The target was a bacterial DUF1844 domain-containing protein.

Target sequence: MEEQQPQSEQATQEEQAQKQPVDVVTFVLWLIDELQAQAWIKMGLWKDPISGELHTDLPQAKIAIDGVAALAEVLKPHITDSQRRDLERLLTDLRLNFVQRSAGG

Starting nanobody (VHH), numbered sequentially along the chain: EVQLVESGGGLVQPGGSLRLSCAASGFPLEYYTMSWVRQAPGKGLEWIGRIIILGLASYNPSLKSLVTISRDNSKNTLYLQMNSLRAEDTATYYCARSKSIFYGYDYWGQGTTVTVSS

The predicted pose of the binder on its target:
């Protein structure tokens, strides 16, 4: 199936063009989302979006996970209790998978 | 295998509400970007919105007041709530997965059709 479309990229641009300042808490959430995606990719658990193949680079995965953890500490007092629990679960999942990938490795 | 199966479409009257579901299998949807996209008859694809980690949802500005995206991670299911429906909302509605907001979709559902008609 061909990758179809740029609408999500265009819609992101449309959101930012709405003449309202981007909320910094929201912006940090976007950064965390990208870093956690990179962590999964570098652990070899998600296919690399450029090559389309699985590739493992655990040193880079660790950098991504540590980045998520650092930004999460900044974010925690600014998000809901439910979001805080989700973030802690994400970090737990990332760390458990990192250990598992490192041990198998 | 990755599968996305939309459901909940059908005929609805103008002014009505409808909730669509997207059942995901083969992956945990919680950490992916999950999007809703629609295609009205004779038109191109229109992005409705997306949800990412921590339940952060973002929407097409023209649809923002009409839609809400949510998910239930225990059921691995994505939802689209639509309110105050009009004839122009008649479309096939798809859910799609991507790794983040910066990447294209890697999997699509087959779609569910919503018809808004009096």
């Amino acid at each position: 199936m061909e990758e179809q479309q740029p609408q999500s990229e265009q819609a992101t641009q449309e959101e930012q063009a709405q003449k309202q300042p981007v909320d910094v808490v929201t912006f940090v959430l976007w950064l965390i989302d990208e870093l956690q995606a990179q962590a999964w990719i570098k652990m070899g658990l998600w296919k690399d979006p450029i090559s389309g193949e699985l590739h493992t680079d655990l040193p880079q995965a660790k950098i991504a996970i540590d980045g998520v953890a650092a930004l999460a500490e900044v974010l925690k007092p600014h998000i809901t209790d439910s979001q805080r629990r989700d973030l802690e679960r994400l970090l737990t999942d990332l760390r458990l998978n990192f250990v598992q990938r490192s041990a198998g490795g | 295998e990755v599968q996305l199966v939309e459901s909940g479409g059908g005929l609805v009257q103008p002014g009505g509400s409808l909730r669509l579901s997207c059942a995901a299998s083969g992956f945990p949807l919680e950490y992916y970007t999950m999007s809703w996209v629609r295609q009205a008859p004779g038109k191109g694809l229109e992005w409705i919105g997306r949800i990412i980690i921590l339940g952060l949802a973002s929407y097409n500005p023209s649809l923002k007041s009409l839609v809400t995206i949510s998910r239930d991670n225990s059921k691995n299911t994505l939802y689209l709530q639509m309110n105050s429906l009009r004839a122009e909302d008649t479309a096939t509605y798809y859910c799609a997965r991507s790794k983040s907001i910066f990447y294209g979709y890697d999997y699509w559902g087959q779609g569910t059709t919503v018809t808004v008609s009096s």

All structures and binding outcomes described here were predictions, with no experimental measurements behind them.

Introducing I53V into CDR2 was predicted to weaken binding relative to the template, meaning the best design so far, here the starting nanobody. Binder Ile53 had rested against Ile32, Asp33 and Gln36 on a target helix, whereas the valine mutant could not be placed reliably on the target. Valine keeps the branched shape of isoleucine but is one carbon smaller, so it may have left this surface underfilled. Ile53 was retained.

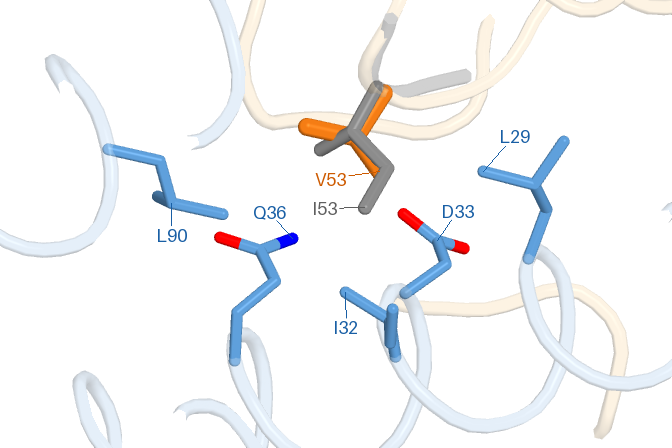
I53V, with the old side chain in gray, the new one in orange, and target Leu29, Ile32, Asp33, Gln36 and Leu90 in blue. In every panel, a dashed line is a polar contact in that particular model; some don't hold up in repeat predictions, and the text doesn't count them.

The K99P mutant, altered in CDR3, was predicted to be a greatly improved binder. Lysine had lain against target Ile41, Trp46, Lys47 and Pro49, and proline kept only the contacts with Trp46 and Pro49. The gain may instead have come from removing a positive charge beside target Lys47, or from the proline ring holding the CDR3 backbone in a suitable shape. This mutant became the template.

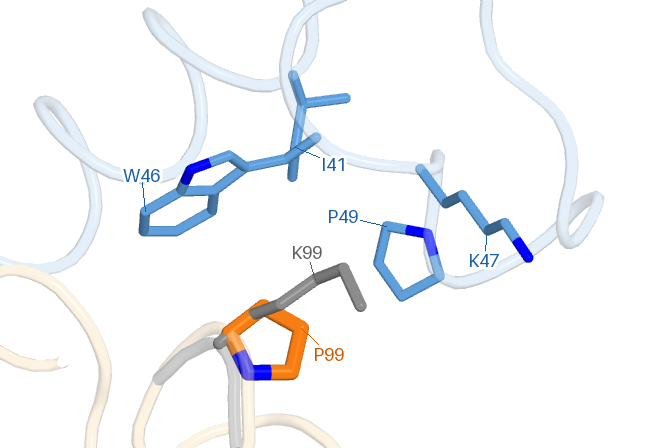
K99P beside target Ile41, Trp46, Lys47 and Pro49.

The predicted effect of Y31R with Y32L, both in CDR1, was much weaker binding. Binder Tyr31 had packed against target Trp40, Trp46, Leu90 and Asp93, with a hydrogen bond to Asp93 and a backbone hydrogen bond to Gln36. Its neighbour Tyr32 had both leaned on and hydrogen-bonded to target Trp46. No dependable arrangement of the complex emerged for the mutant. Losing aromatic rings from this tryptophan-rich patch was a plausible cause, although the share of each mutation was unresolved. Neither was kept.

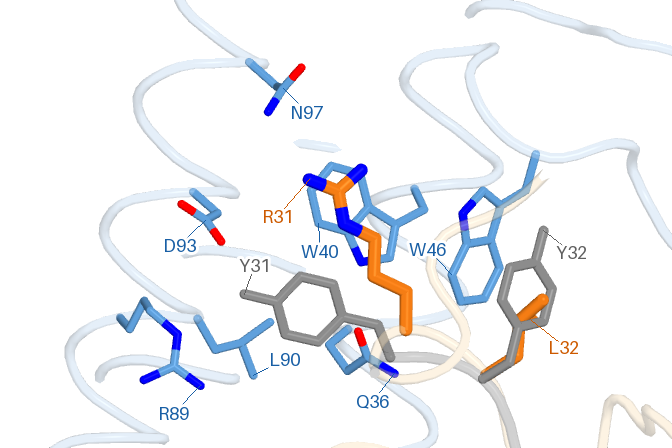
Y31R and Y32L laid onto the template's pose, with target residues including Gln36, Trp40, Trp46, Leu90 and Asp93.

Relative to the template, modelled binding deteriorated sharply with Y31L alone. The tyrosine had spanned target Trp40, Trp46, Leu90 and Asp93, but with leucine the position of the nanobody became uncertain. Leucine is hydrophobic yet has neither a flat ring nor a hydroxyl, which suggested that nonpolar character was not enough at this site. The template kept Tyr31.

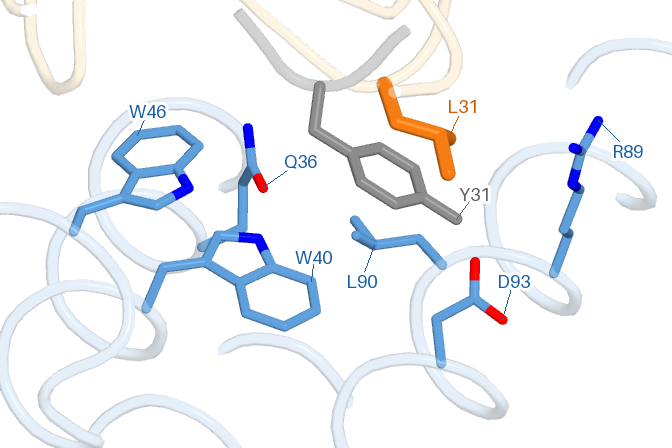
Y31L among target Gln36, Trp40, Trp46, Arg89, Leu90 and Asp93.

When L54N was introduced into CDR2, binding was predicted to weaken greatly. Binder Leu54 had sat against Gln83, Asp86 and Leu87 on a target helix, and the mutant gave no trustworthy binding geometry. Asparagine is close to leucine in size, so polarity was the more likely problem: an amide is costly to remove from water unless it finds new hydrogen-bond partners. The mutation was discarded.

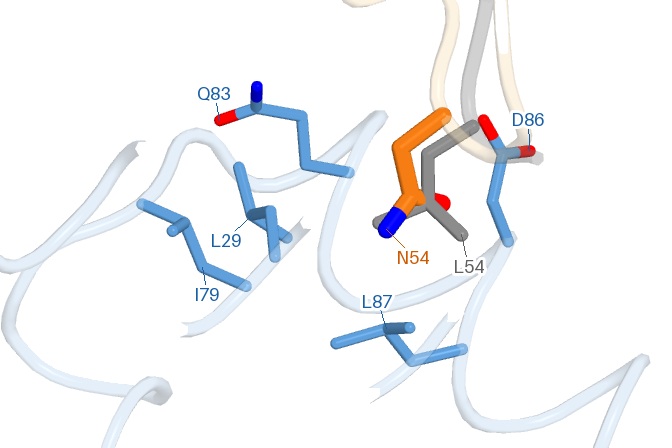
L54N with target Leu29, Ile79, Gln83, Asp86 and Leu87.

The CDR3 mutant carrying I101V and Y103L was computed to be a severely impaired binder. Binder Ile101 had packed against target Trp30, whereas valine only grazed target Ala11 and Glu34. Leucine at binder position 103 preserved the tyrosine's contact with target Pro49 but lost its hydrogen bond to Gln38. Either loss could have contributed, and a new salt bridge from binder Arg50 to target Glu14 evidently did not compensate. The template was unchanged.

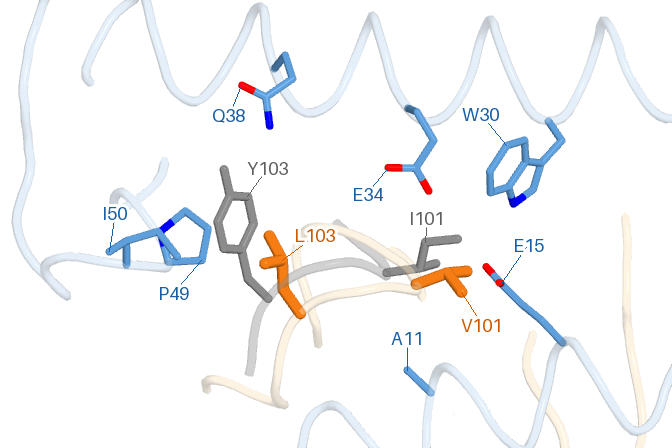
I101V and Y103L with target residues including Trp30, Glu34, Gln38 and Pro49.

The expected effect of combining I101E, F102R and G104S in CDR3 was stronger binding. Binder Glu101 gave up the isoleucine's packing against target Trp30 and lay near the like-charged target Glu34. Arg102 rested on that same glutamate, as phenylalanine had, while position 104 exchanged a glancing contact with target Gln5 for one with Gln7. Binder Leu56 also gained contact with target Thr26. Arginine may have suited this acidic surface and offset the repulsion between the glutamates, but its contribution was not isolated. All three mutations entered the template.

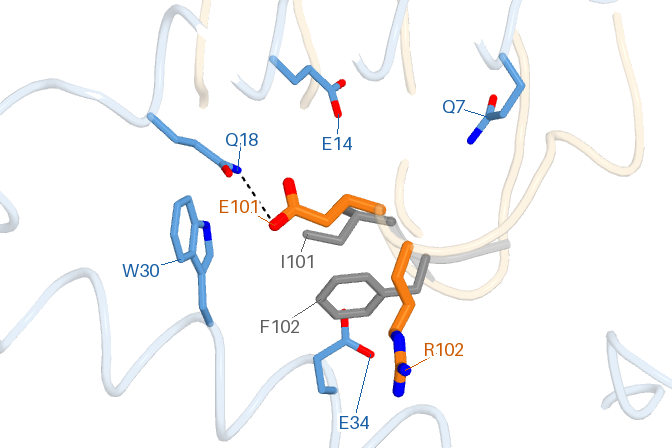
I101E and F102R near target Gln7, Glu14, Gln18, Trp30 and Glu34.

When Y31L was made in this updated template, predicted binding deteriorated greatly. Leucine kept the backbone hydrogen bond to target Gln36 and the packing against Trp40 and Trp46, but no longer reached Leu90 or Asp93. The nanobody shifted, so that its Ile52 met target Trp30 and its Ile53 left target Gln36. This suggested that much of the value of Tyr31 lay in reaching from the tryptophans across to the helix bearing Asp93 and hydrogen-bonding there. Tyrosine was again retained.

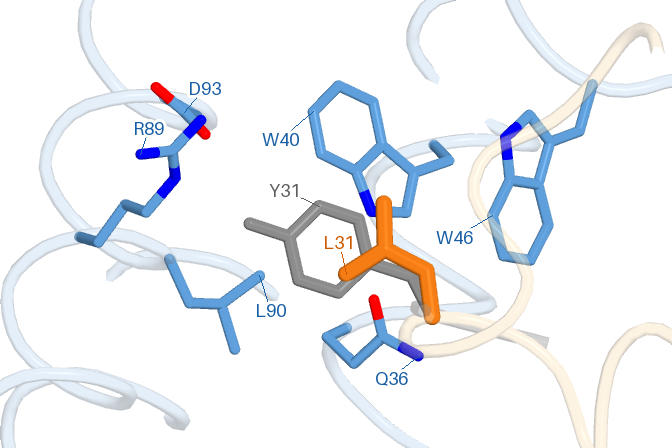
Y31L beside target Gln36, Trp40, Trp46, Arg89, Leu90 and Asp93.

With Y31N and Y32R introduced together, binding was expected to weaken severely. The two binder tyrosines had shared target Trp46, with Tyr31 also engaging target Trp40, Leu90 and Asp93, whereas their replacements yielded no well-defined complex. A short amide and a flexible, charged side chain were probably poor substitutes for two broad rings. Both mutations were set aside.

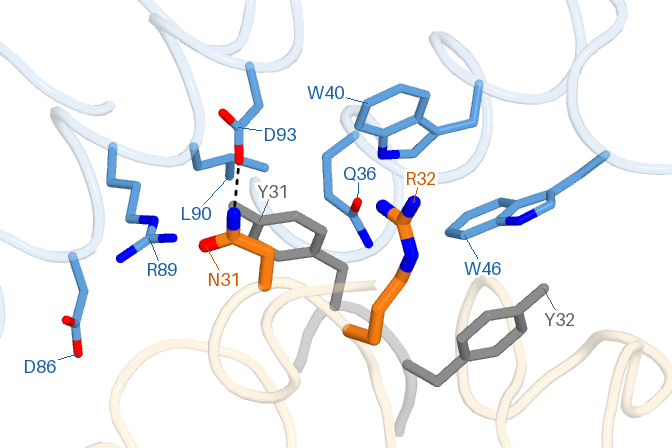
Y31N and Y32R with target residues including Gln36, Trp40, Trp46, Leu90 and Asp93.

The mutant pairing A57T in CDR2 with Y105P in CDR3 was predicted to be an improved binder. Neither alanine nor threonine at position 57 touched the target consistently, and proline gave up the packing and hydrogen bond that Tyr105 had made with target Gln10. Elsewhere, binder Ile52 gained contact with target Trp30, and binder Glu101 was no longer close to target Glu34. Contacts at the mutated sites did not explain the gain, which may have arisen indirectly through loop shape. Both mutations were carried forward.

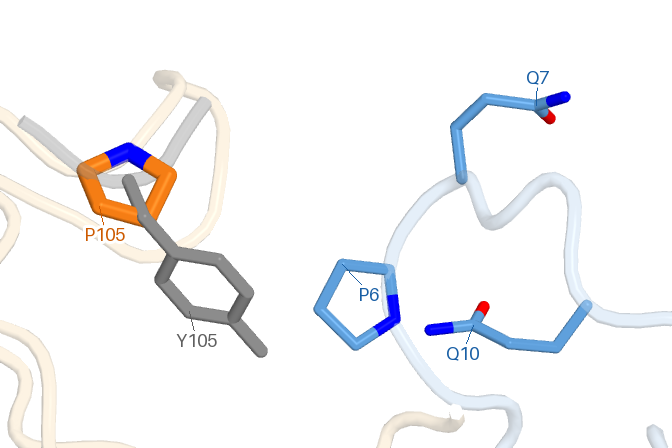
Y105P near target Pro6, Gln7 and Gln10.

The modelled effect of Y32V, S58N and P99L, one in each CDR, was weaker binding. Valine still touched target Trp46 but lacked the tyrosine's hydrogen bond, position 58 made no lasting contact before or after, and leucine reached target Pro49 where proline in this template touched only Trp46. As the nanobody moved, its Glu101 and Arg102 gained backbone hydrogen bonds to target Glu34, while its Ile52 and Arg102 lost their packing against target Trp30. Loss of the aromatic ring or of proline's rigidity could each have mattered. None of the three was adopted.

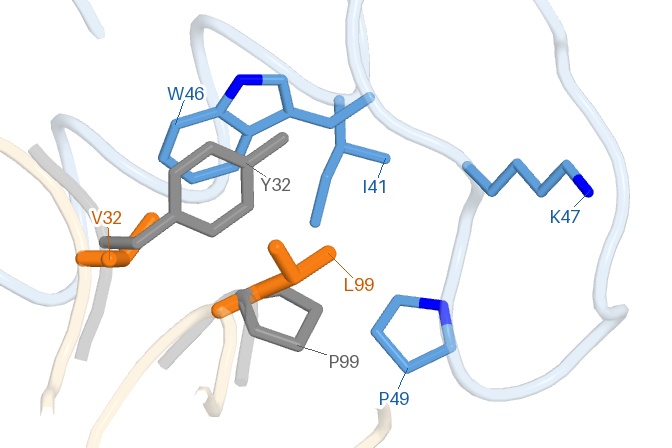
Y32V and P99L beside target Ile41, Trp46, Lys47 and Pro49.

Relative to the template, computed binding was essentially unchanged by E101M. The binder's glutamate had hydrogen-bonded to target Trp30 in this template, and methionine packed against that ring instead. In the shifted complex, binder Leu56 moved from target Thr26 to Leu29, and binder Ile52 and Arg102 came away from Trp30. The gains and losses appeared to balance, and Glu101 was kept.

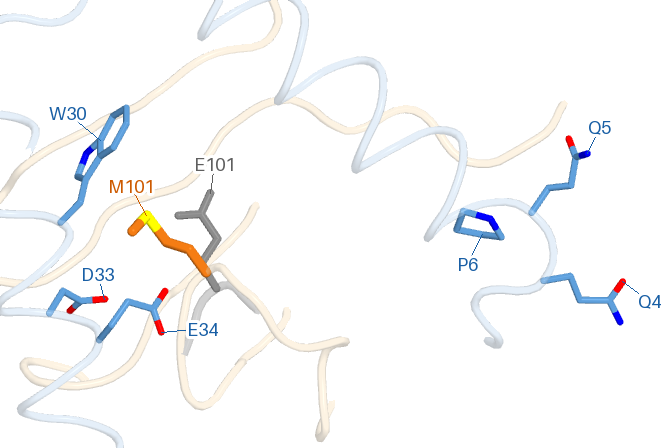
E101M with target residues including Trp30, Asp33 and Glu34.

When E101R was introduced, binding was predicted to stay about the same. Arginine lost the hydrogen bond to target Trp30 and only brushed Glu14, Trp30 and Glu34. The binder resettled with Leu54 and Leu56 against target Leu29 and a backbone hydrogen bond from Leu54 to target Gln83, while its Ile52 and Arg102 left target Trp30. Tolerance of a full charge reversal suggested that position 101 needed no particular charge. The template stood.

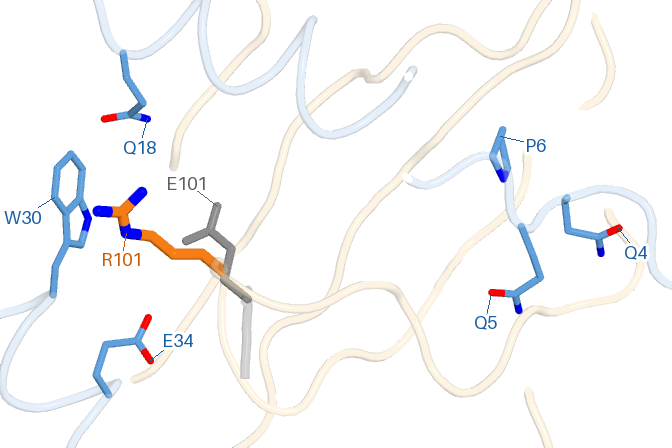
E101R with target residues including Gln18, Trp30 and Glu34.

The mutant with Y32F in CDR1 and Y59W in CDR2 was modelled as a roughly equivalent binder. Phenylalanine kept the packing against target Trp46 without the tyrosine's hydrogen bond, and although the nanobody shifted, position 59 had no persistent contact with either side chain. The ring at binder position 32 therefore seemed more important than its hydroxyl. Neither mutation was carried forward.

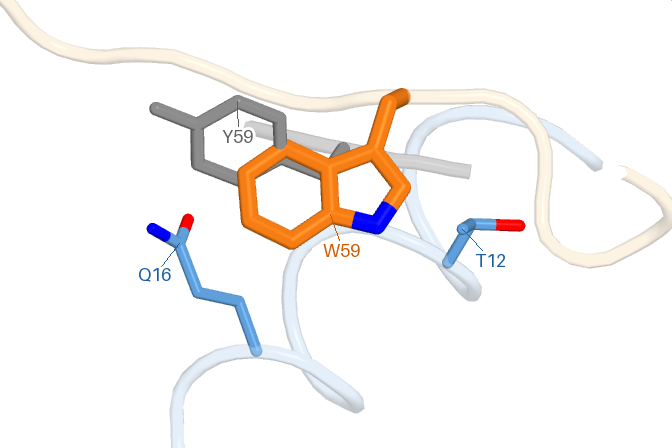
Y59W with target Thr12 and Gln16.

The predicted effect of I52L with I53M in CDR2 was weaker binding. Leucine preserved the contacts of position 52 with target Trp30 and Asp33, but methionine left target Ile32, Asp33 and Gln36 for Asp86 and Leu90. With the accompanying movement, binder Leu54 gained target Leu29 and lost Gln83. The long, flexible methionine may have fitted the site less well, although a cost from I52L could not be excluded. Both isoleucines were retained.

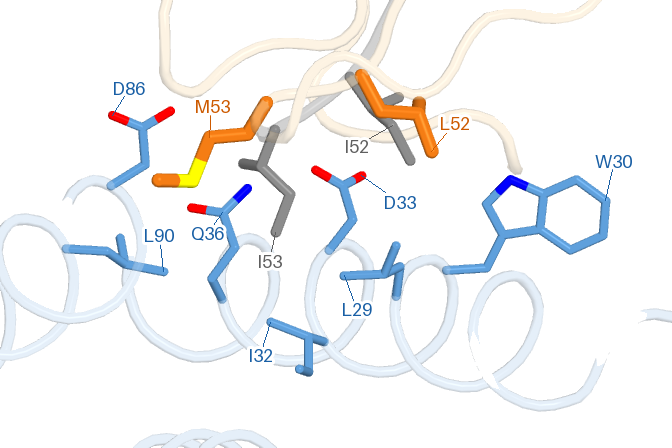
I52L and I53M among target residues including Trp30, Ile32, Asp33, Gln36, Asp86 and Leu90.

Compared with the template, predicted binding deteriorated with P99F. Phenylalanine touched target Lys47 and Pro49 as well as Trp46, the proline's only partner. The nanobody shifted, and its Glu101 gained packing against target Trp30 as its Arg102 lost it. Like lysine and leucine, phenylalanine reached more of the target loop without benefit, supporting the inference that proline was favored for its compactness or backbone constraint. Pro99 remained.

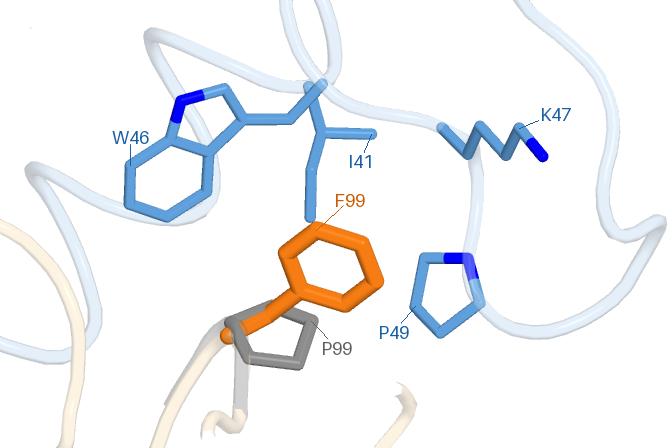
P99F beside target Ile41, Trp46, Lys47 and Pro49.

Introducing Y32I, S58H and S100Y across the three CDRs was predicted to weaken binding greatly. Isoleucine touched target Trp46 without the former hydrogen bond, and histidine reached target Trp30 where serine had made no stable contact. Tyr100 kept its predecessor's hydrogen bond to target Glu34 and added packing against Glu34 and Pro49. The binder was displaced, however: its Glu101 and Arg102 lost their interactions with target Trp30, Glu101 approached the like-charged Glu34, and its Leu56 moved from target Thr26 to Leu29. Added bulk may have compounded the loss of the ring at position 32. The mutant was not kept.

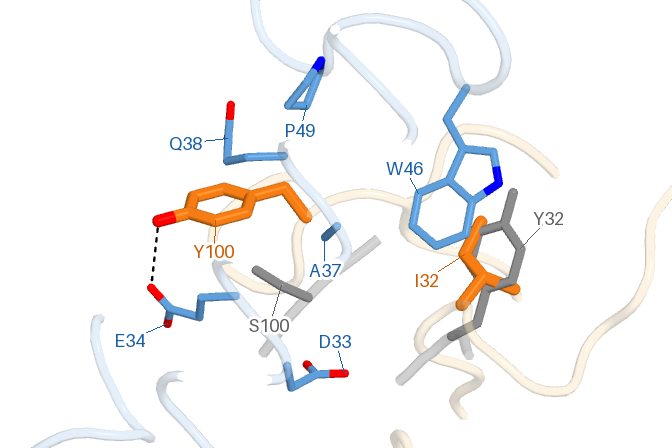
Y32I and S100Y with target residues including Glu34, Gln38, Trp46 and Pro49.

The S58K mutant was computed to be a binder comparable to the template. Where serine in CDR2 had no regular partner, lysine formed a salt bridge with target Glu14 in a shifted complex. Such a pairing with a loop residue may have repaid little more than the cost of ordering and desolvating the two side chains. Ser58 was retained.

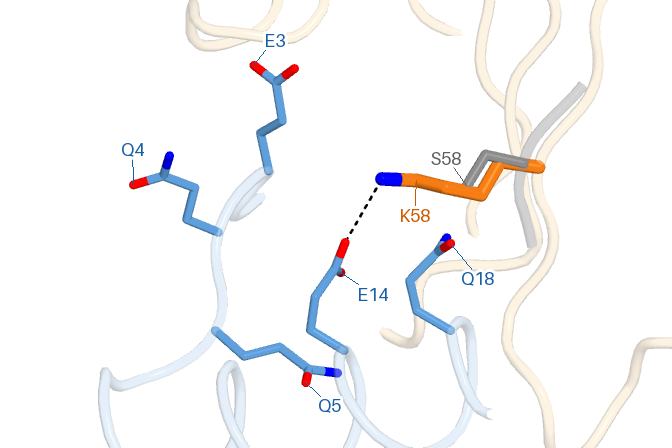
S58K near target Glu3, Gln4, Gln5, Glu14 and Gln18.

The expected effect of I53L with S58T was neither appreciably stronger nor weaker binding. Leucine kept contact with target Asp33 and exchanged Ile32 and Gln36 for Leu90, while threonine, like serine, found no consistent partner. The nanobody adjusted so that its Ile52 and Leu54 met target Leu29, and Leu54 formed a backbone hydrogen bond with target Gln83. Alongside the valine and methionine mutants, this suggested that position 53 preferred a branched side chain of isoleucine's size. Neither mutation was adopted.

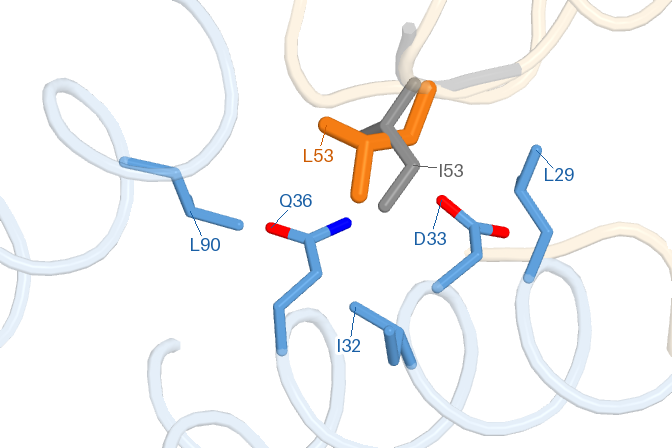
I53L with target Leu29, Ile32, Asp33, Gln36 and Leu90.

The best design overall carried A57T, K99P, I101E, F102R, G104S and Y105P. It was predicted to bind far better than the starting nanobody, and its interface was modelled with confidence.

Final sequence: EVQLVESGGGLVQPGGSLRLSCAASGFPLEYYTMSWVRQAPGKGLEWIGRIIILGLTSYNPSLKSLVTISRDNSKNTLYLQMNSLRAEDTATYYCARSPSERYSPDYWGQGTTVTVSS

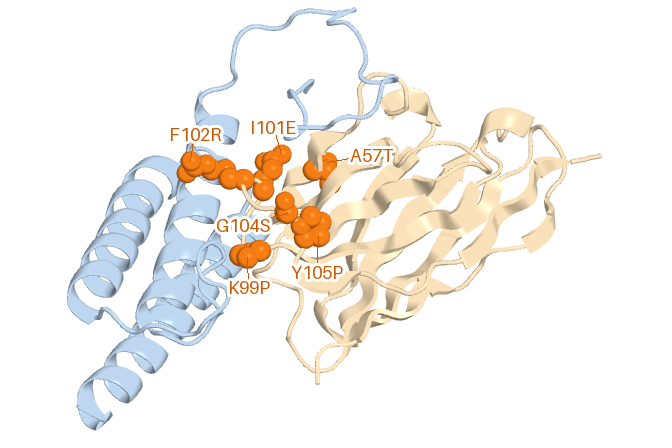
The whole final complex, with the target in pale blue, the binder in pale orange and the side chains that differ from the start as orange spheres.

Taken together, the predictions favored aromatic residues in CDR1 against target Trp40 and Trp46. Binder position 31 called for tyrosine, which also reached target Leu90 and hydrogen-bonded to Asp93, whereas position 32 accepted tyrosine or phenylalanine. In CDR2 they favored branched hydrophobic side chains along the target helices: isoleucine at position 52 against Trp30 and Asp33, isoleucine or leucine at 53 beside Asp33, and leucine at 54 against Gln83, Asp86 and Leu87.

In CDR3 the predictions favored proline at position 99 beside target Trp46, with binder Ser100 and Tyr103 hydrogen-bonded to target Glu34 and Gln38, and binder Arg102 lying across target Trp30 and Glu34, although these last three positions were varied only in combination. Binder position 101 tolerated acidic, basic and nonpolar side chains. The changes to avoid, on predicted binding, were removing the CDR1 rings, shortening Ile53, making Leu54 polar and replacing Pro99 with a larger residue. Additional contacts, even a salt bridge, did not reliably improve predicted binding to this target.